Side chains at the interface of a nanobody and a DUF4189 protein

A histidine on one strand of the target, ringed by aromatic side chains of the starting binder, was the landmark of this site. The target was a DUF4189 domain-containing protein from Phyllobacteriaceae, and the binder was a nanobody. All structures and binding outcomes here were computed, and none was measured.

Target sequence: MNLRKCAAVLSAACLMLGGAALPSQANGIAFAYAPEQGGGVCVGEDAASTIDCARQKCAERAGSIEDCAPMAWCEGPGWSAGVGVMHKEGIHWSEFTCGWPSREAALAAAKVRCDLSFRENIDSCFAGVVYDPEGNEIILDDE

Starting nanobody: QVQLQESGGGLVQAGGSLRLSCAASGNLRRLKYVGWYRQAPGKEREFVAAISRGLTTYYADSVKGRFTISRDNAKNTVYLQMNSLKPEDTAVYYCASFFRGYWGQGTQVTVSS

This is the structural model for those sequences.
């Protein structure tokens, strides 16, 4: 499956040369996640290769690429947020939303996503992390 | 930053009991969910038990009725009381903050038949 890593994104950015920093020429962000094992995040120019990059980073933590499901891809990429979800029975996972014009917009989207009136059997859902448009991770304190 | 350190693992006969402790170096109340995972040789790490800041508890089906998780905020410590131990409970047990990157180094629990 993935013969390519995030290196292709770096090469494309270098070819642009017009004052572009690496990731500043990235066309999107991708997330992959293995429940209870961890995840991966990549920025890149192409959805397929960027998703593969995120899955490979996830596999480095989880030990298996097959457990690493692609969770999201957004062009832009804009600001992103990751939420932690705890089911009443203890099953837990993360979800991601991306493509937002600001940190505040990404957090507002996370709040809407975490509205428990729409989520049966969920004890809590909260924003745990924000990503800027370059893919830099900002970890939030738990509520 | 919170650092987590497990203790209390060891060798025990089937049917026996162990109590694991997880000491936090930071303020445990900053973590909404703390609990335990375990990993047996050749298997993926699996969820065991969790406790919320509000003291709601969660258990994997395989340990319900045998394991009890508790939390002492004054001592900044989470406990896992493990009763009626079975050979299939043999694993390295990790204390972790759920949804965060804070993990302990693990403590070995070995249940002999």
């Amino acid at each position: 499956m993935n013969l390519r890593k995030c290196a292709a994104v770096l090469s494309a950015a270098c070819l642009m040369l017009g004052g572009a920093a690496l990731p500043s020429q990235a066309n999107g962000i991708a997330f992959a996640y293995a429940p209870e094992q961890g995840g991966g995040v990549c920025v890149g120019e192409d959805a397929a290769s960027t998703i593969d990059c995120a899955r490979q980073k996830c596999a480095e933590r989880a030990g298996s690429i097959e457990d690493c499901a692609p969770m999201a891809w957004c062009e832009g990429p804009g600001w992103s947020a990751g939420v932690g979800v705890m089911h009443k029975e203890g099953i837990h996972w993360s979800e991601f939303t991306c493509g937002w014009p600001s940190r505040e917009a990404a957090l507002a989207a996370a709040k809407v996503r975490c509205d428990l009136s729409f989520r049966e059997n969920i004890d809590s859902c909260f924003a745990g992390v924000v990503y800027d448009p370059e893919g830099n991770e900002i970890i939030l304190d738990d509520e | 930053q919170v650092q987590l350190q497990e203790s209390g693992g060891g060798l025990v006969q089937a049917g026996g009991s162990l109590r694991l402790s997880c000491a936090a170096s930071g303020n445990l109340r900053r973590l909404k969910y703390v609990g335990w995972y375990r990993q047996a040789p050749g298997k993926e790490r699996e969820f065991v038990a969790a406790i919320s800041r509000g003291l709601t508890t969660y258990y994997a089906d395989s340990v319900k009725g045998r394991f009890t998780i508790s939390r002492d905020n004054a001592k900044n410590t989470v406990y896992l009381q493990m009763n009626s131990l079975k050979p299939e409970d043999t694993a390295v047990y990790y204390c972790a903050s759920f949804f965060r990157g804070y993990w302990g180094q693990g403590t070995q629990v070995t249940v002999s038949s």

Residues are numbered sequentially along each chain, without an antibody numbering scheme. The histidine was target His92, on a face that also carried Gly84, Met86, Phe126 and Gly128, near the acidic tail Asp141, Asp142 and Glu143. Every mutation was in the binder, and each variant was compared with its parent, the best design up to that point.

1. Tyr58Ser+Phe99Trp. In CDR2, Tyr58 lay against target Met86, Lys88 and Gly90 and hydrogen-bonded to Asp123. In CDR3, Phe99 covered target Gly84 to Met86, His92 and Phe126. The mutant was predicted to bind far less avidly than the parent. No reliable pose emerged. Serine probably could not span the tyrosine's contacts, and tryptophan may have fitted poorly, but the effects were not separable.

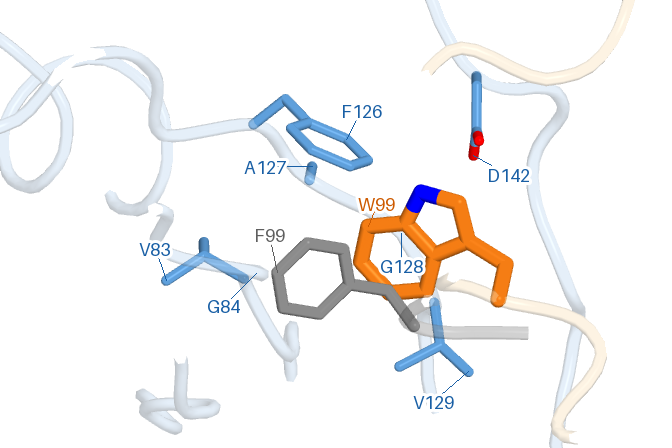
Phe99Trp on the parent's pose near target Gly84, Phe126 and Gly128, with the old side chain gray, the new one orange and target residues blue. Here and below, any dashes link polar atoms that lie close in one sampled model; the text counts only contacts that most of the models share.

2. Lys32Tyr+Thr56Asn. Lys32 of CDR1 rested on target Phe126, while Thr56 of CDR2 had no lasting contact. This pair badly hurt predicted binding. The complex could not be modelled with confidence. Removing a positive charge near the acidic tail was one possible cause.

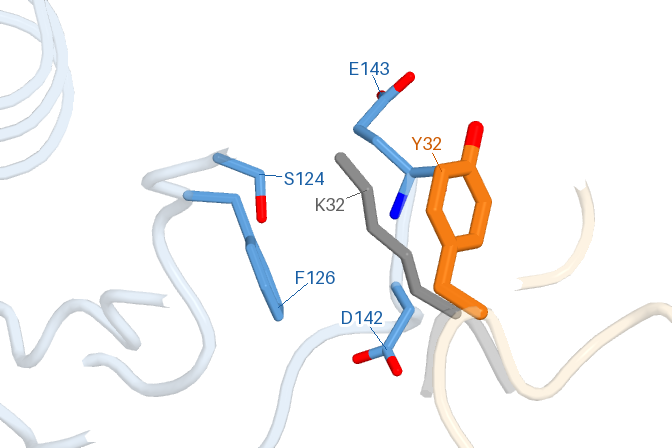
Lys32Tyr on the parent's pose near target Ser124, Phe126, Asp142 and Glu143.

3. Tyr58Gln+Tyr59Glu. Tyr58 reached from target Met86 to Asp123, whereas Tyr59 only grazed target Glu89. With these mutations, predicted binding fell steeply. No dependable pose was found. Glutamine could hydrogen-bond but offered no ring for packing, and the new glutamate may have been repelled by Glu89.

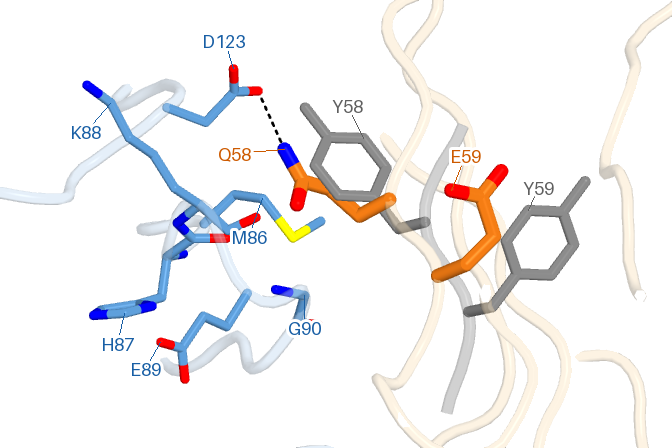
Tyr58Gln+Tyr59Glu beside target Met86, Lys88, Glu89 and Asp123.

4. Tyr33Trp+Arg53Gly. Binder Tyr33, in CDR1, touched target Met86, Ser124 and Phe126 and hydrogen-bonded to Ser124. Arg53, in CDR2, bonded to the backbone of target Glu143. Predicted affinity was much weaker. The binder's placement became uncertain, perhaps because the mutations removed both the tyrosine hydroxyl and a charge suited to the tail.

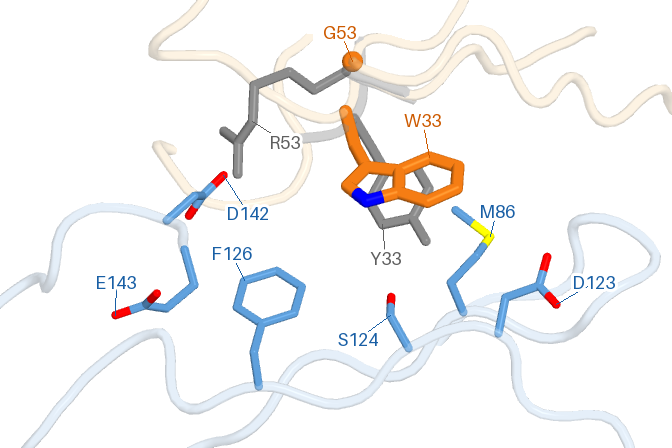
Tyr33Trp+Arg53Gly on the parent's pose near target Met86, Ser124, Phe126 and Glu143.

5. Arg30Trp+Phe99Tyr. Arg30 of CDR1 formed a salt bridge with target Asp141, and Phe99 sat among target Gly84, His92 and Phe126. The mutant was expected to bind far less tightly than the parent. It had no trustworthy pose. Tryptophan could not make the salt bridge, although the added hydroxyl at 99 may also have mattered.

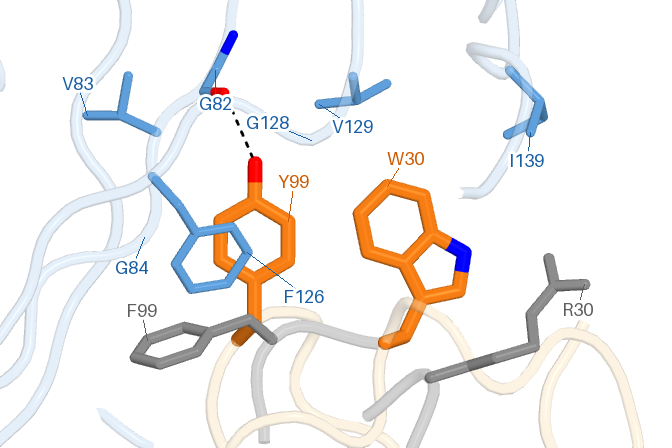
Arg30Trp+Phe99Tyr with target Gly84, Phe126, Gly128 and Ile139.

6. Phe98Leu+Arg100Tyr. Within CDR3, Phe98 touched target Met86 and His92. Arg100 lay on target Gly128 and Ile139, bonded to the backbones of Gly128 and Leu140, and paired with Asp142. The change helped predicted binding, and this variant became the parent. Leu98 kept only His92, while Tyr100 lay on Phe126, Gly128 and Ile139. Binder Phe99 gained target Trp93 and Tyr102 gained Ile139, though Arg53 lost its bond to Glu143. Ring packing on this nonpolar patch plausibly outweighed the lost polar contacts, but neither mutation was tested alone.

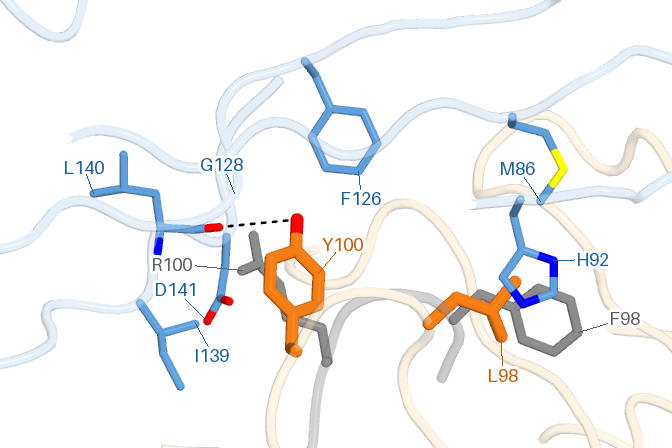
Phe98Leu+Arg100Tyr against target Met86, His92, Phe126, Gly128 and Ile139.

7. Leu31Val+Phe99Tyr. Leu31 of CDR1 made no regular contact, while Phe99 nestled among target Gly84, His92, Trp93 and Phe126. Predicted binding dropped sharply. No convincing pose remained. The hydroxyl may have been awkward in this parent, or valine may have altered the shape of CDR1.

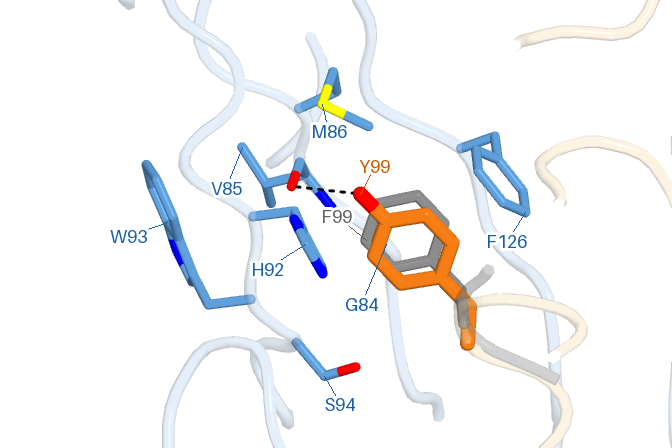
Phe99Tyr among target Gly84, Val85, His92, Trp93 and Phe126.

8. Phe99Tyr+Tyr100Asn. Phe99 occupied that same hollow, and Tyr100 covered target Phe126, Gly128 and Ile139. Computed affinity weakened greatly. The pose was again unresolved. Small, polar asparagine seemed a poor cover for the nonpolar patch, but Tyr99 had now appeared in several failed pairs and remained a suspect.

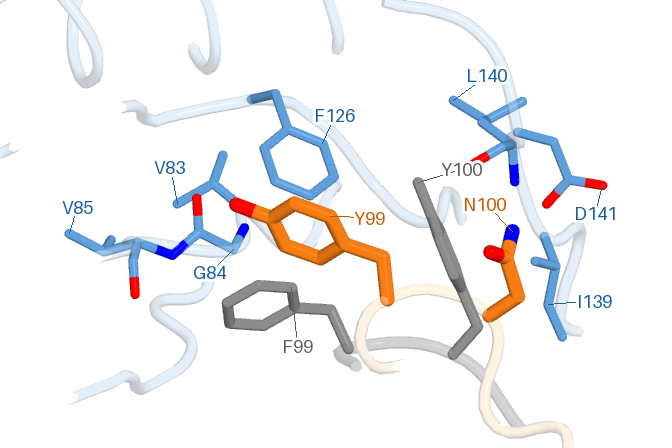
Phe99Tyr+Tyr100Asn on the parent's pose near target Gly84, Phe126 and Ile139.

9. Tyr33Thr+Tyr102Asn. Binder Tyr33 contacted target Met86 and Phe126 and bonded to Ser124, while Tyr102 of CDR3 leaned on target Ile139. The mutant was predicted to bind much more weakly than the parent. Its placement was unreliable. Threonine retained a hydroxyl but was probably too short to reach Ser124, and both positions lost a ring.

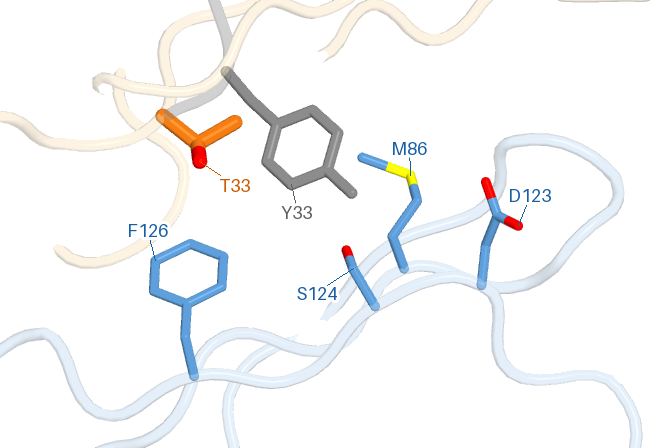
Tyr33Thr beside target Met86, Ser124 and Phe126.

10. Lys32His+Tyr33Leu. Both original residues touched target Phe126, and Tyr33 also engaged Met86 and Ser124. This pair was very damaging to predicted binding. The binder adopted a different pose, with His32 on target Gly128 and Leu140 and Leu33 on Phe126. Leucine could not bond to Ser124, suggesting that the tyrosine had helped hold the original orientation.

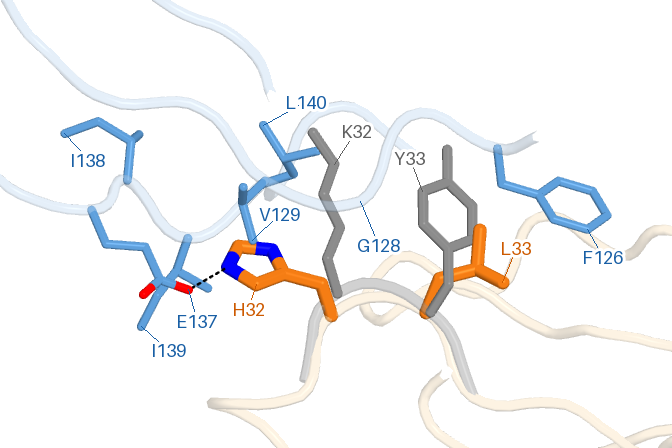
Lys32His+Tyr33Leu, with the parent overlaid on the new pose, near target Phe126, Gly128 and Leu140.

11. Lys32Arg+Tyr100Trp. Lys32 lay on target Phe126, and Tyr100 on Phe126, Gly128 and Ile139. Predicted binding rose, and both mutations were carried forward. Arg32 kept Phe126, reached Asp142 and formed a salt bridge with Glu143. Trp100 spread over target Gly82, Val83, Gly84, Phe126, Gly128 and Val129, and its backbone bonded to Arg61. Binder Phe99 gained a backbone bond to target Ser94. Glycines leave the strand backbone exposed, which probably suited a broad, flat indole, though Arg32 may have shared the credit.

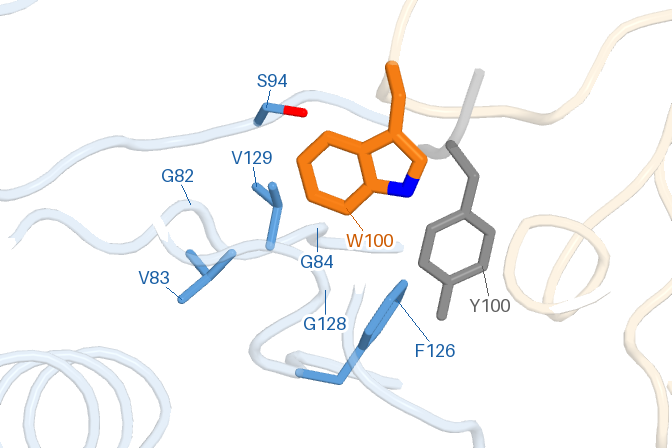
Tyr100Trp over target Gly82, Gly84, Phe126, Gly128 and Val129.

12. Phe99His+Gly101Lys. Phe99 filled the hollow by target His92 and Phe126, while Gly101 of CDR3 brushed target Gln37, Gly38 and Arg61. Predicted affinity was essentially unchanged, and the parent was kept. His99 gave up Met86 and Trp93 but hydrogen-bonded to the Val85 backbone, and Lys101 rested on Gln37. The new contacts may have offset the lost packing.

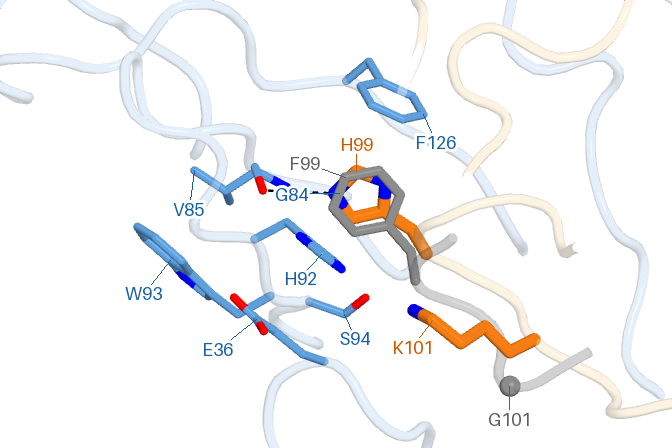
Phe99His+Gly101Lys near target Gly84, Val85, His92 and Phe126.

13. Leu98Thr+Phe99Met. Leu98 touched target His92, as did Phe99, which extended to Gly84 and Phe126. The mutant was expected to bind far less avidly than the parent. No pose was well supported. Flexible methionine may have been a poor substitute for a flat ring, and threonine offered His92 less nonpolar surface.

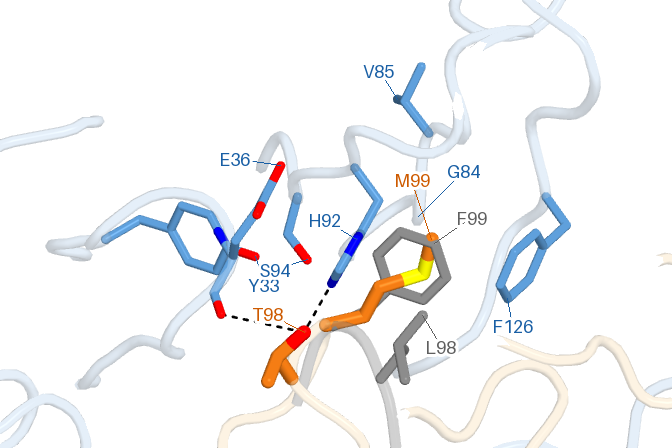
Leu98Thr+Phe99Met near target Gly84, His92 and Phe126.

14. Arg29Glu+Phe99Tyr. In this parent, Arg29 of CDR1 touched target Ile139 and paired with Asp141, while Phe99 held its usual place. The pair made little difference to predicted binding and was not retained. Glu29 had no persistent contact. Tyr99 kept most of the packing and bonded to the backbone of target Val85. Tyrosine was therefore tolerated here, and the contacts did not explain the contrast with its earlier pairings.

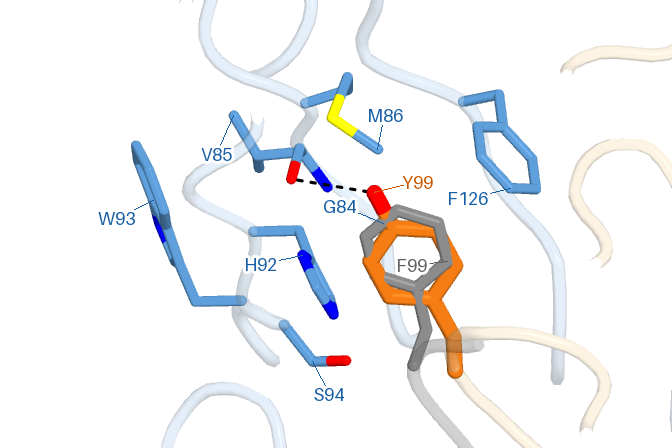
Phe99Tyr among target Val85, His92, Trp93 and Phe126.

15. Arg30Ser+Leu98Phe. Arg30 now paired with target Glu137 and touched Ile139, and Leu98 lay against target His92. Predicted binding went down. Ser30 made no consistent contact, while the restored Phe98 still met only His92. The lost salt bridge was the likelier cause, though binder Phe99 and Tyr102 also lost hydrogen bonds.

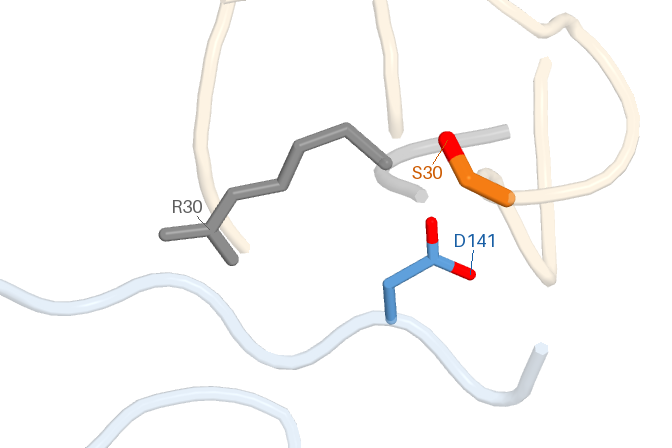
Arg30Ser, with the parent overlaid on the new pose, near target Asp141.

16. Tyr59Asn+Tyr102Arg. Tyr59 skimmed target Glu89, and Tyr102 hydrogen-bonded to target Glu137. Predicted affinity improved, making this the new parent. Asn59 remained peripheral, but Arg102 formed a salt bridge with target Asp142, which binder Arg53 relinquished. Binder Arg30 gained bonds to the backbones of Asp141 and Asp142, and Gln1 touched Asp142. The gain probably came from this closer engagement of the acidic tail.

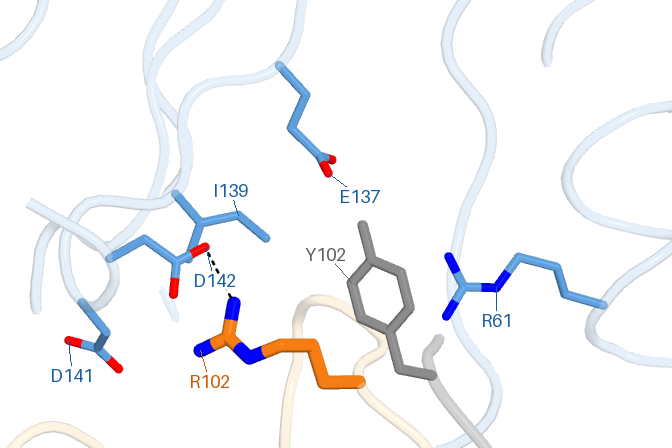
Tyr102Arg near target Glu137, Asp141 and Asp142.

17. Tyr58Arg+Arg102Glu. Tyr58 covered target Met86, Lys88 and Gly90 and bonded to Asp123, while Arg102 paired with target Asp142. The mutant was predicted to bind less avidly than the parent. The pose shifted, with Arg58 pairing with Asp123 and Glu102 with target Arg61. These salt bridges apparently did not repay the loss of the tyrosine's packing and of the tail contacts made by binder Gln1, Arg30 and Arg102.

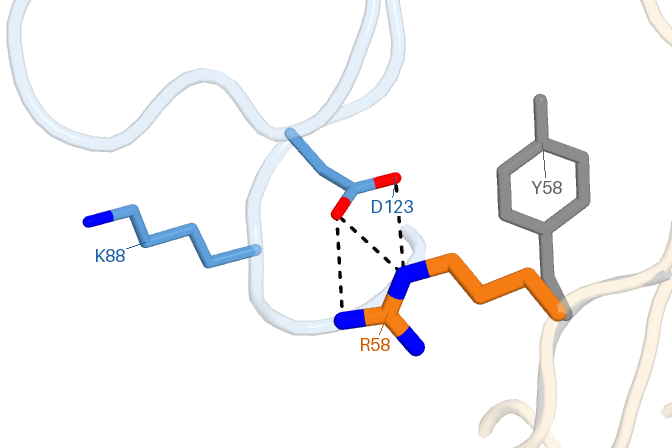
Tyr58Arg, with the parent overlaid on the new pose, near target Lys88 and Asp123.

18. Gly101Asn+Arg102Glu. Gly101 lightly touched target Arg61, and Arg102 was paired with target Asp142. The change hurt predicted binding. Both new residues merely grazed Arg61, and binder Gln1 and Arg30 again lost their tail contacts, although Arg53 regained Asp142. The recurrence pointed to the charge reversal at 102 as the likely cause.

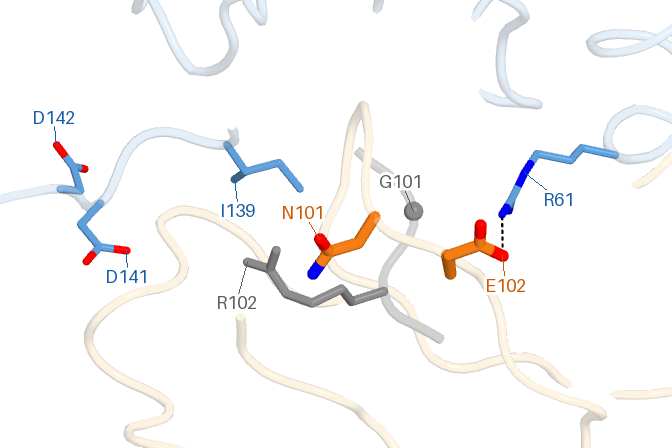
Gly101Asn+Arg102Glu near target Arg61, Asp141 and Asp142.

The best design was variant 16, which differed from the start by Lys32Arg+Tyr59Asn+Phe98Leu+Arg100Trp+Tyr102Arg. It had a confidently modelled interface and was predicted to bind far better than the starting nanobody.

Final nanobody: QVQLQESGGGLVQAGGSLRLSCAASGNLRRLRYVGWYRQAPGKEREFVAAISRGLTTYNADSVKGRFTISRDNAKNTVYLQMNSLKPEDTAVYYCASLFWGRWGQGTQVTVSS

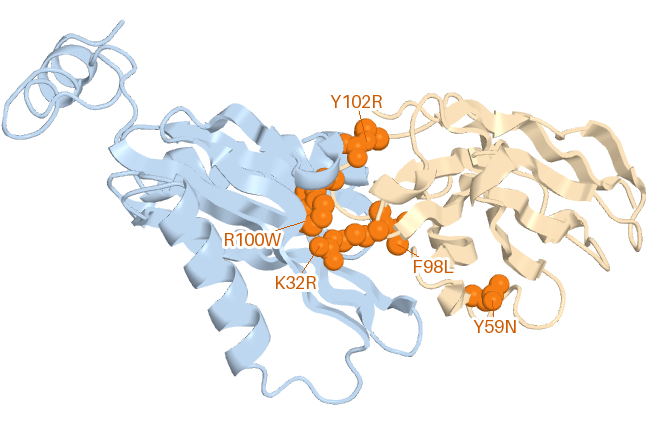
The whole final complex, with the target pale blue, the binder pale orange and the mutated side chains as orange spheres.

The predictions favored flat rings on the target's glycine-rich strands: tryptophan at binder position 100, over Gly82, Gly84 and Gly128, and phenylalanine at 99, between His92 and Phe126. Histidine or tyrosine at 99 was tolerated only in some combinations. They also favored tyrosines at 33 and 58, which joined packing on target Met86 with hydrogen bonds to Ser124 and Asp123, respectively. Binder Leu98 sufficed against target His92, alongside the untested framework residues Tyr37 and Phe47. Around this core they favored positive charge, with arginines at 30 and 102 engaging the acidic tail and another at 32 resting on target Phe126. Since mutations always came in pairs, these assignments remained inferences. The changes to avoid, by the same predictions, were replacing Tyr33 or Tyr58, losing the ring at 99, putting a small polar residue at 100, removing Arg30 and placing an acid at 102.